User: What surface does the binder cover on this target, a bacterial acyl-CoA dehydrogenase family protein?

Target sequence: MLPVPKNDLETYQQIQTMARKFADEVIRPVAEKLDHDESFPSDIYQKMGELGLFGITVPDTLGGVGLDSYAYAIVMEELSRGYASIADQCGLVELIGTLLTRYGTPEQQRSWIPEVVSARKKVAYCI

Starting minibinder: LRERARRIARRWARENGVSEDRIIAVFPEEEDDFFTVYILYLASDDDDDDDGDVIGITPFRVPQ

In silico complex, binder last:
Amino acid sequence: MLPVPKNDLETYQQIQTMARKFADEVIRPVAEKLDHDESFPSDIYQKMGELGLFGITVPDTLGGVGLDSYAYAIVMEELSRGYASIADQCGLVELIGTLLTRYGTPEQQRSWIPEVVSARKKVAYCI
Amino acid sequence: LRERARRIARRWARENGVSEDRIIAVFPEEEDDFFTVYILYLASDDDDDDDGDVIGITPFRVPQ
């Protein structure tokens, strides 16, 4: 499904520029080491939380960024250029945030959306 | 559907050694031939001396 833009062009250009700069300056310099070590880069994820790179489509009234799916697609593309596992983490937080937004009680949303968006705790997809 | 999803999550928790009070939320997503129960829960981090919780999510597929 193709996203339908709901924000203005300047907003998309700004988030693209920020995500590209993060991928180039923060992710790429350590990507080979992260891949070799198979480590969980908590410091990078915490920076992503501080910069608004988690919970892109989660409403800002619930603690997300409050942008649309087109903005999310831009962020995912730019993060993938840095290192695919970092983009996967962005997608995982987006999934959890979306499920909480769609199905969560107000108390679940208040308690847990900030936790996953900020990256204060490890977030993992478990099988 | 929500009540069934909660029962599934409690059974999953028992079978996987997760205390029921660590279940954060349970989300059913309906599909054509099945539905997926996403279970959001607090898990222990096995890397350390149990110094931190991990927010985990797991899918559980249920045939319709």

Reply: It covers a largely hydrophobic helical patch, including Ile96, Leu99, Leu100, Tyr103 and Trp112, and its third strand pairs with the target strand from Lys122 to Cys126. Here, residues numbered up to 64 are the binder's, and higher numbers are the target's. All structures and effects on binding are computed predictions, not laboratory measurements. Each variant is compared with the reference, the best design so far.

User: What does Tyr38His + Ile57Val do?

Reply: The modelled interaction gets much weaker. Tyr38 rests on Leu99, which histidine only grazes, while Val57 keeps isoleucine's contacts. The salt bridge from Glu29 to Arg102 also disappears. Poorer cover of Leu99 may contribute.

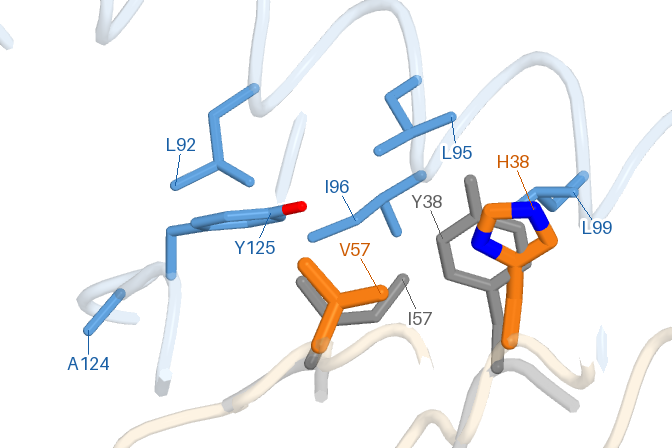
Tyr38His + Ile57Val near target Ile96, Leu99 and Tyr125, with old side chains gray, new ones orange and target residues blue. The close-ups each come from a single predicted structure, whose polar contacts are dashed; the discussion ignores those that don't recur across predictions.

User: And Ile24Pro + Ile57Val + Thr58Val?

Reply: This variant is far less likely to bind, by the model, and cannot be placed reliably. In the reference, Ile24's backbone hydrogen-bonds to Gln108, and Thr58 to Cys126's backbone. Proline lacks an amide hydrogen and valine a hydroxyl, so both bonds may be at risk.

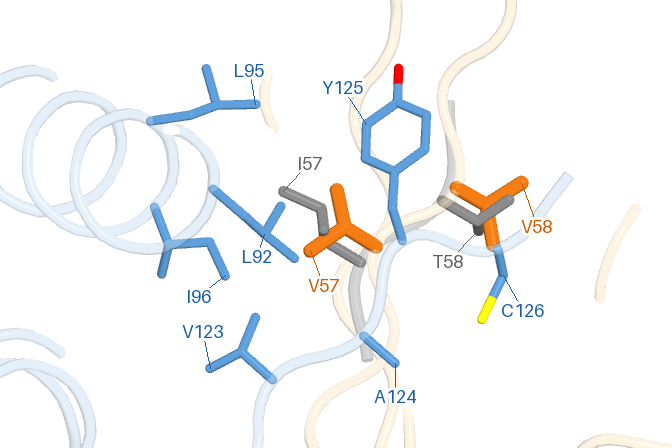
Ile57Val + Thr58Val near target Ile96, Tyr125 and Cys126.

User: How about Phe34Tyr + Leu40Ile + Ile57Phe?

Reply: The modelled interface deteriorates. Position 34 makes no lasting contact, position 40 shifts from Ile96 to Leu100, and Phe57 additionally reaches Leu92, Leu95 and Leu99. Glu29 loses its salt bridge. Touching more residues need not mean fitting better.

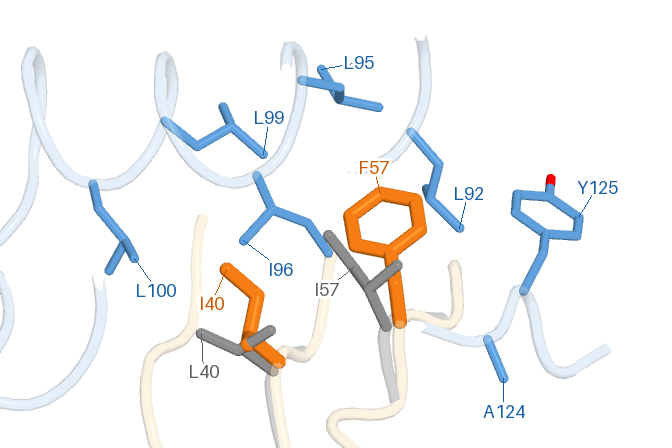
Leu40Ile + Ile57Phe near target Leu92, Ile96 and Leu100.

User: What happens with Phe27Tyr + Ile55Met?

Reply: It is predicted to weaken binding. Tyr27 adds contact with Gly104 and a hydrogen bond to Gln108. Met55 trades Val123 for Ile96, which Leu40 loses. The rearranged packing may outweigh the new bond.

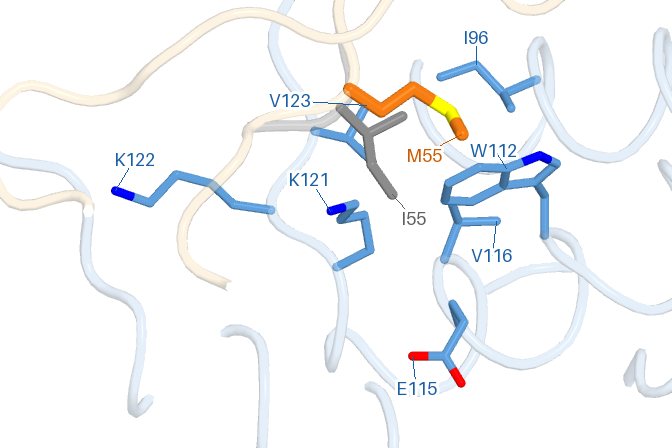
Ile55Met near target Ile96, Trp112 and Val123.

User: And Glu29Leu + Leu40Ala + Asp47Glu?

Reply: These edits are expected to reduce affinity. Leu29 cannot make glutamate's salt bridge to Arg102 or hydrogen bond to Tyr103, and the small Ala40 hardly reaches Ile96. Either loss could matter. Position 47 has no stable partner before or after.

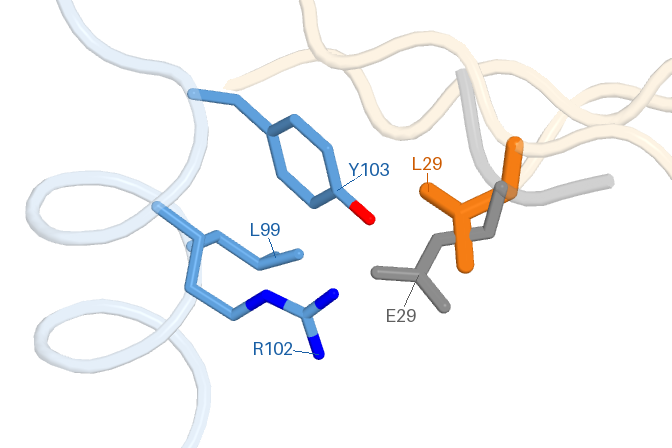
Glu29Leu near target Leu99, Arg102 and Tyr103.

User: What about Phe27Leu + Ile55Leu?

Reply: Predicted binding is essentially unchanged, so the reference stays. Leu27 still meets Leu99, Leu100 and Tyr103. Leu55 loses Val116 but preserves the strand pairing, while Val54 gains Val123 and Ala124. These hydrophobic replacements seem tolerated together.

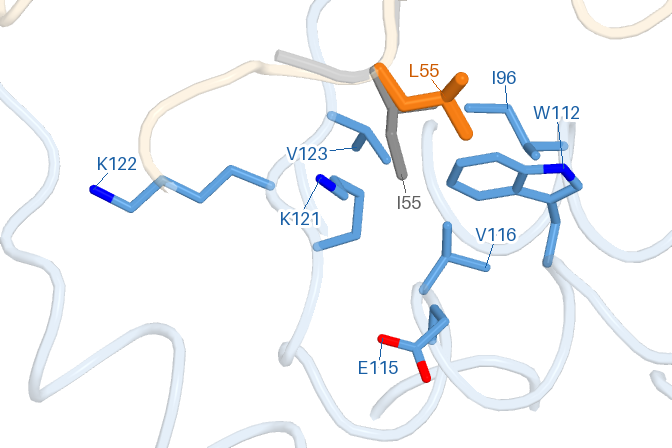
Ile55Leu near target Trp112, Val116 and Val123.

User: How does Glu29Leu + Leu42Phe fare?

Reply: The modelled interaction gets weaker. Phe42 touches Trp112 as leucine does, but Leu29 again gives up the bonds to Arg102 and Tyr103, and Ile55 loses Val116. The repetition suggests that glutamate is useful, without isolating it.

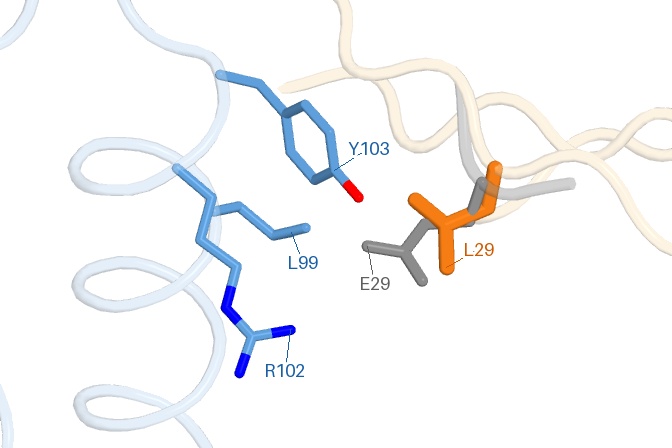
Glu29Leu beside target Arg102 and Tyr103.

User: And Phe27Gln + Val54Ala?

Reply: By the model, binding becomes much less likely, with no dependable placement. In the reference, Phe27 covers Leu99, Leu100 and Tyr103, and Val54 lies against Lys122. Polar glutamine probably suits that greasy patch poorly, and alanine offers less packing surface.

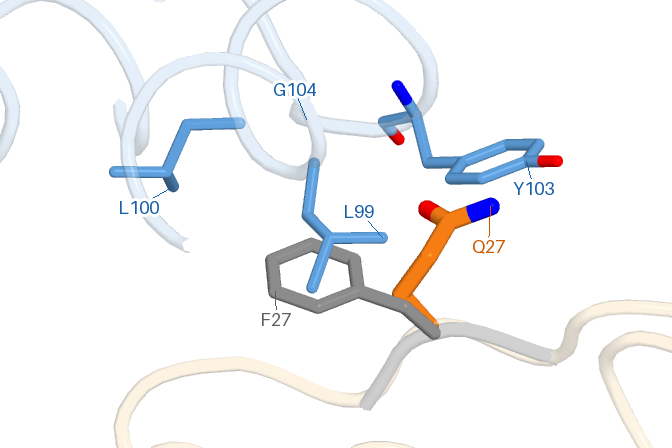
Phe27Gln, laid onto the earlier design's pose, near target Leu99, Leu100 and Tyr103.

User: What does Gly56Val + Pro59Ile do?

Reply: The modelled interface improves, and this becomes the reference. Val56 settles against Ala124 and Cys126, which glycine only brushes, while Ile59 keeps proline's contact with Tyr125. Elsewhere, Phe27 gains Gly104 and Val54 gains Val123, while Tyr41 loses Cys126 and Ile55 loses Val116. Beta-branched residues favor strands more than glycine or proline, so both edits may steady the pairing strand.

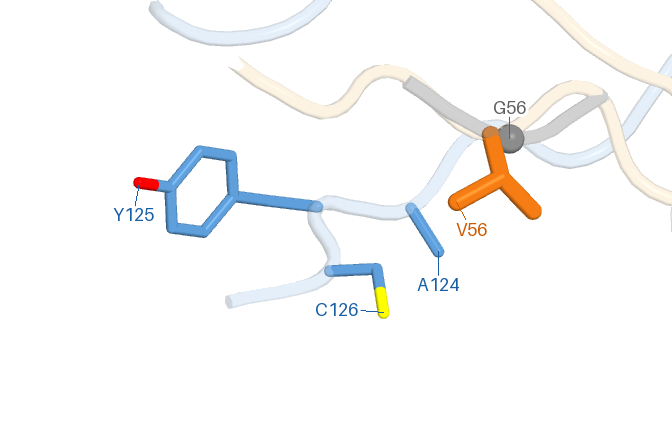
Gly56Val near target Ala124, Tyr125 and Cys126.

User: On that reference, what about Ile24Tyr + Glu29Asp + Ile59Thr?

Reply: It is expected to reduce affinity sharply. Tyr24 and Thr59 form hydrogen bonds to Trp112 and Tyr125, respectively, but position 24 loses its backbone bond to Gln108, and the shorter Asp29 scarcely reaches Tyr103. The new bonds apparently cannot replace those interactions and Ile59's hydrophobic packing.

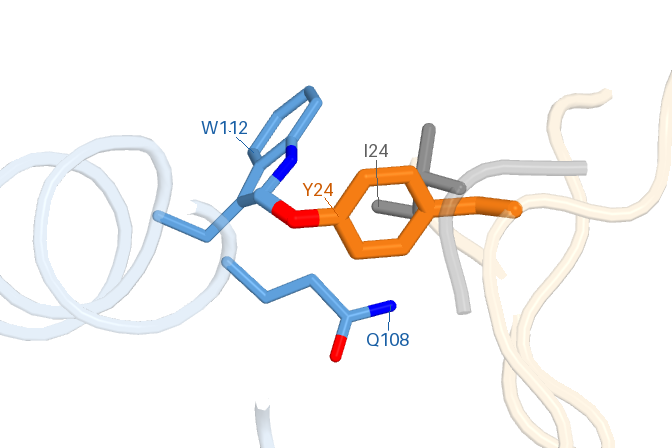
Ile24Tyr near target Gln108 and Trp112.

User: And Ile24Ala + Phe27Leu + Asp51Glu?

Reply: The modelled interaction gets weaker. Ala24 keeps Trp112 but loses the Gln108 bond, Leu27 gives up Gly104, and Glu51 touches Lys122 without aspartate's salt bridge. Several small losses may add up.

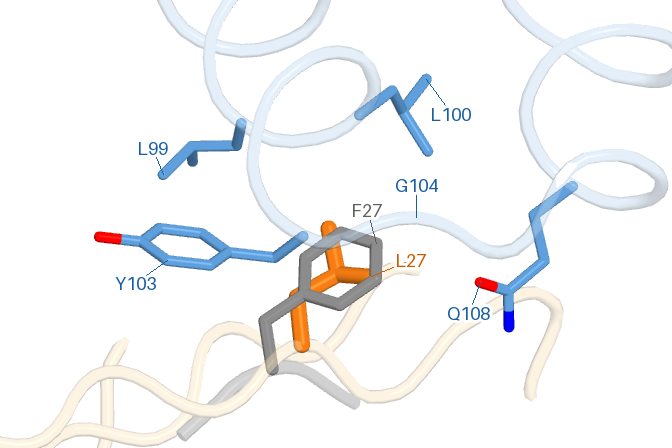
Phe27Leu near target Leu99, Tyr103 and Gly104.

User: How about Ile24Val + Asp51Asn?

Reply: Expected affinity stays about level, and the edits are not kept. Val24 preserves both the Gln108 bond and the Trp112 contact. Asn51 lets go of Lys122, suggesting that this salt bridge is dispensable.

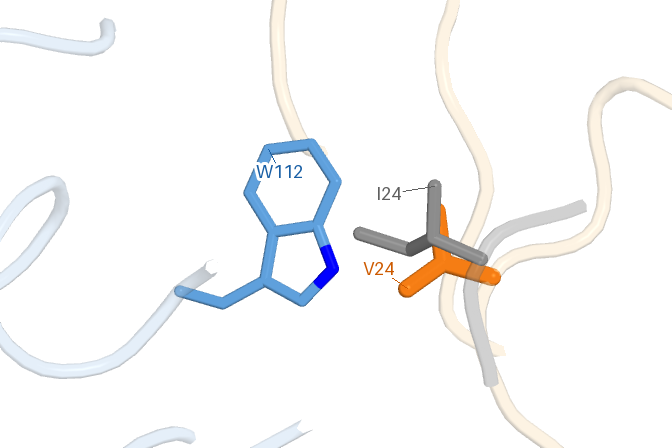
Ile24Val beside target Trp112.

User: What happens with Leu40Phe + Leu42Lys?

Reply: The pair is predicted to weaken binding. Phe40 adds Leu99 to its contacts with Ile96 and Leu100, but Lys42 largely leaves Trp112. Ile57 and Thr58 also lose some packing, although Asp53 gains a salt bridge to Lys121. A charged side chain may be a poor substitute for leucine against the tryptophan ring.

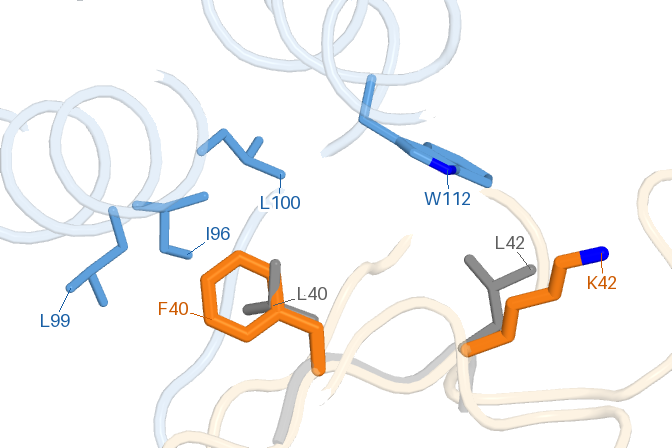
Leu40Phe + Leu42Lys near target Ile96, Leu100 and Trp112.

User: And Phe27Tyr + Glu29Pro?

Reply: The model makes this variant far less likely to bind and leaves its position uncertain. Proline removes the side chain that bonds to Tyr103 and may distort the first strand. Tyr27's share is unknown.

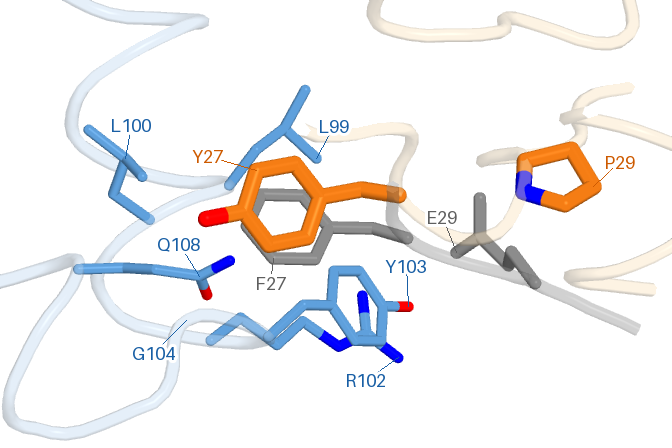
Phe27Tyr + Glu29Pro near target Leu99, Arg102 and Tyr103.

User: How does Phe27Leu + Tyr38Lys fare?

Reply: The modelled interface deteriorates greatly. Leu27 loses Leu100 and Gly104, and Glu29's bond to Tyr103 disappears. Lys38 still touches Leu99 but brings charge to a hydrophobic surface. Because Leu27 is tolerated alongside Leu55, suspicion falls on lysine or this combination.

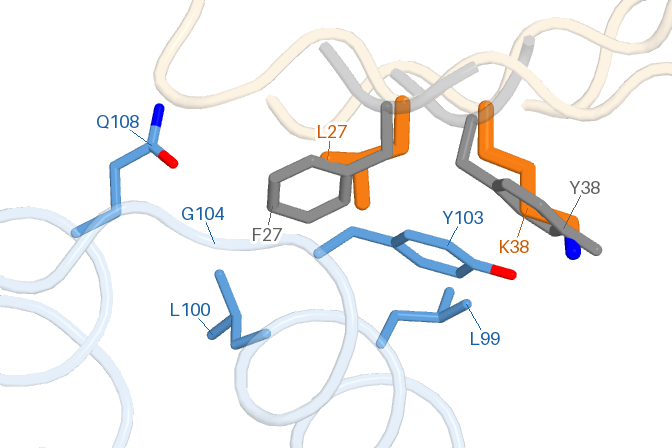
Phe27Leu + Tyr38Lys near target Leu99, Leu100 and Tyr103.

User: What about Ala25Gln + Leu40Val?

Reply: The modelled interaction gets much weaker. Gln25 hydrogen-bonds to Gln108, which alanine only skims, but the shorter Val40 loses Ile96 and Leu100. Phe27 also loses Leu100 and Gly104, and Glu29 its Tyr103 bond, suggesting loosening across the helical patch.

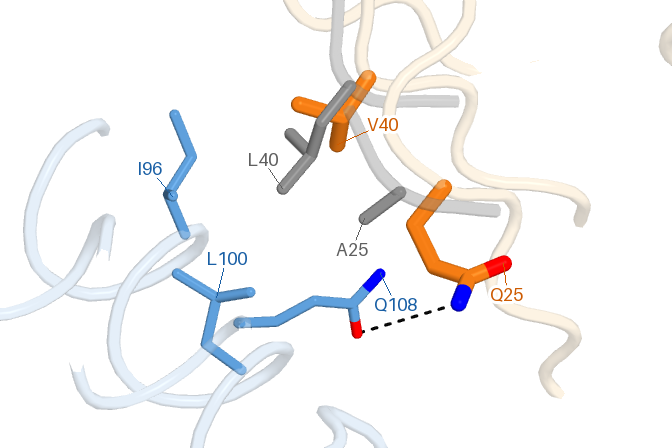
Ala25Gln + Leu40Val near target Ile96, Leu100 and Gln108.

User: And Ala25Pro + Tyr38Leu + Ile59Lys?

Reply: Binding is much less likely, by the model, and no trustworthy arrangement emerges to explain why. Proline may disrupt the first strand, while the other edits alter side chains that cover Leu99 and Tyr125.

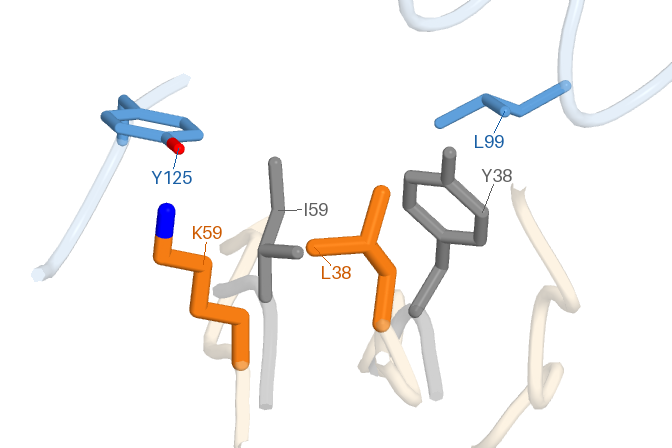
Tyr38Leu + Ile59Lys near target Leu99 and Tyr125.

User: What does Asp53Asn + Ile57Leu + Phe60Leu do?

Reply: It is predicted to strengthen binding and becomes the reference. Asn53 makes a backbone hydrogen bond with Lys122, which aspartate hardly contacts. Leu57 keeps isoleucine's contacts and adds Leu99, while position 60 still has no lasting partner. Longer strand pairing and better packing could both contribute.

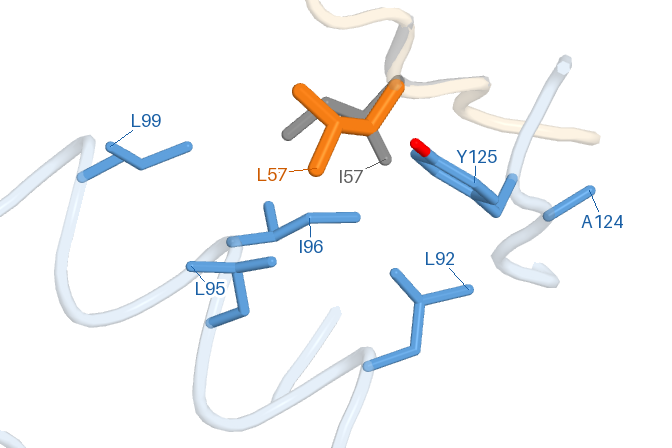
Ile57Leu near target Leu95, Ile96, Leu99 and Tyr125.

User: Which design is best overall?

Reply: The one carrying Asp53Asn + Gly56Val + Ile57Leu + Pro59Ile + Phe60Leu. Its modelled interaction is much stronger than the starting design's, and its interface is predicted with confidence.

Final sequence: LRERARRIARRWARENGVSEDRIIAVFPEEEDDFFTVYILYLASDDDDDDDGNVIVLTILRVPQ

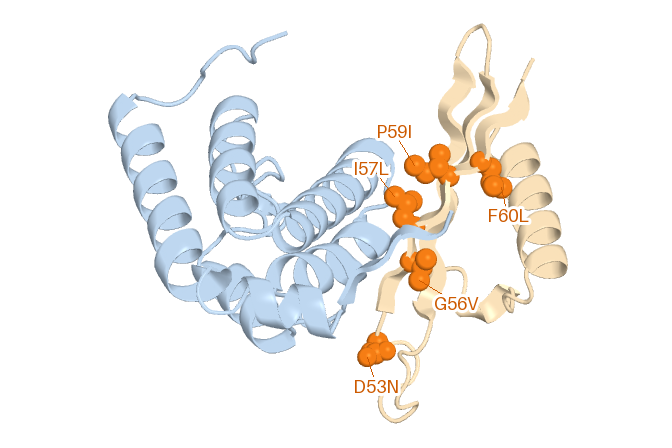
The final complex, with the target pale blue, the binder pale orange and side chains that differ from the start as orange spheres.

User: What does this target want from a binder?

Reply: The predictions favor backbone pairing with target Lys122, Ala124 and Cys126 through binder positions 53, 55 and 57. They favor aliphatic side chains at 54 to 57 and at 59, with Thr58 hydrogen-bonding to Cys126.

Over the helices, they favor hydrophobic cover from Phe27, Tyr38 and Leu40, isoleucine or valine at 24 and leucine at 42 against Trp112, and Glu29 reaching Tyr103.

They disfavor proline in the first strand, smaller side chains at 40, and glutamine at 27 or lysine at 38, 42 or 59. Extra hydrogen bonds do not appear to repay lost packing. Because every variant combines edits, these preferences for single positions remain inferences.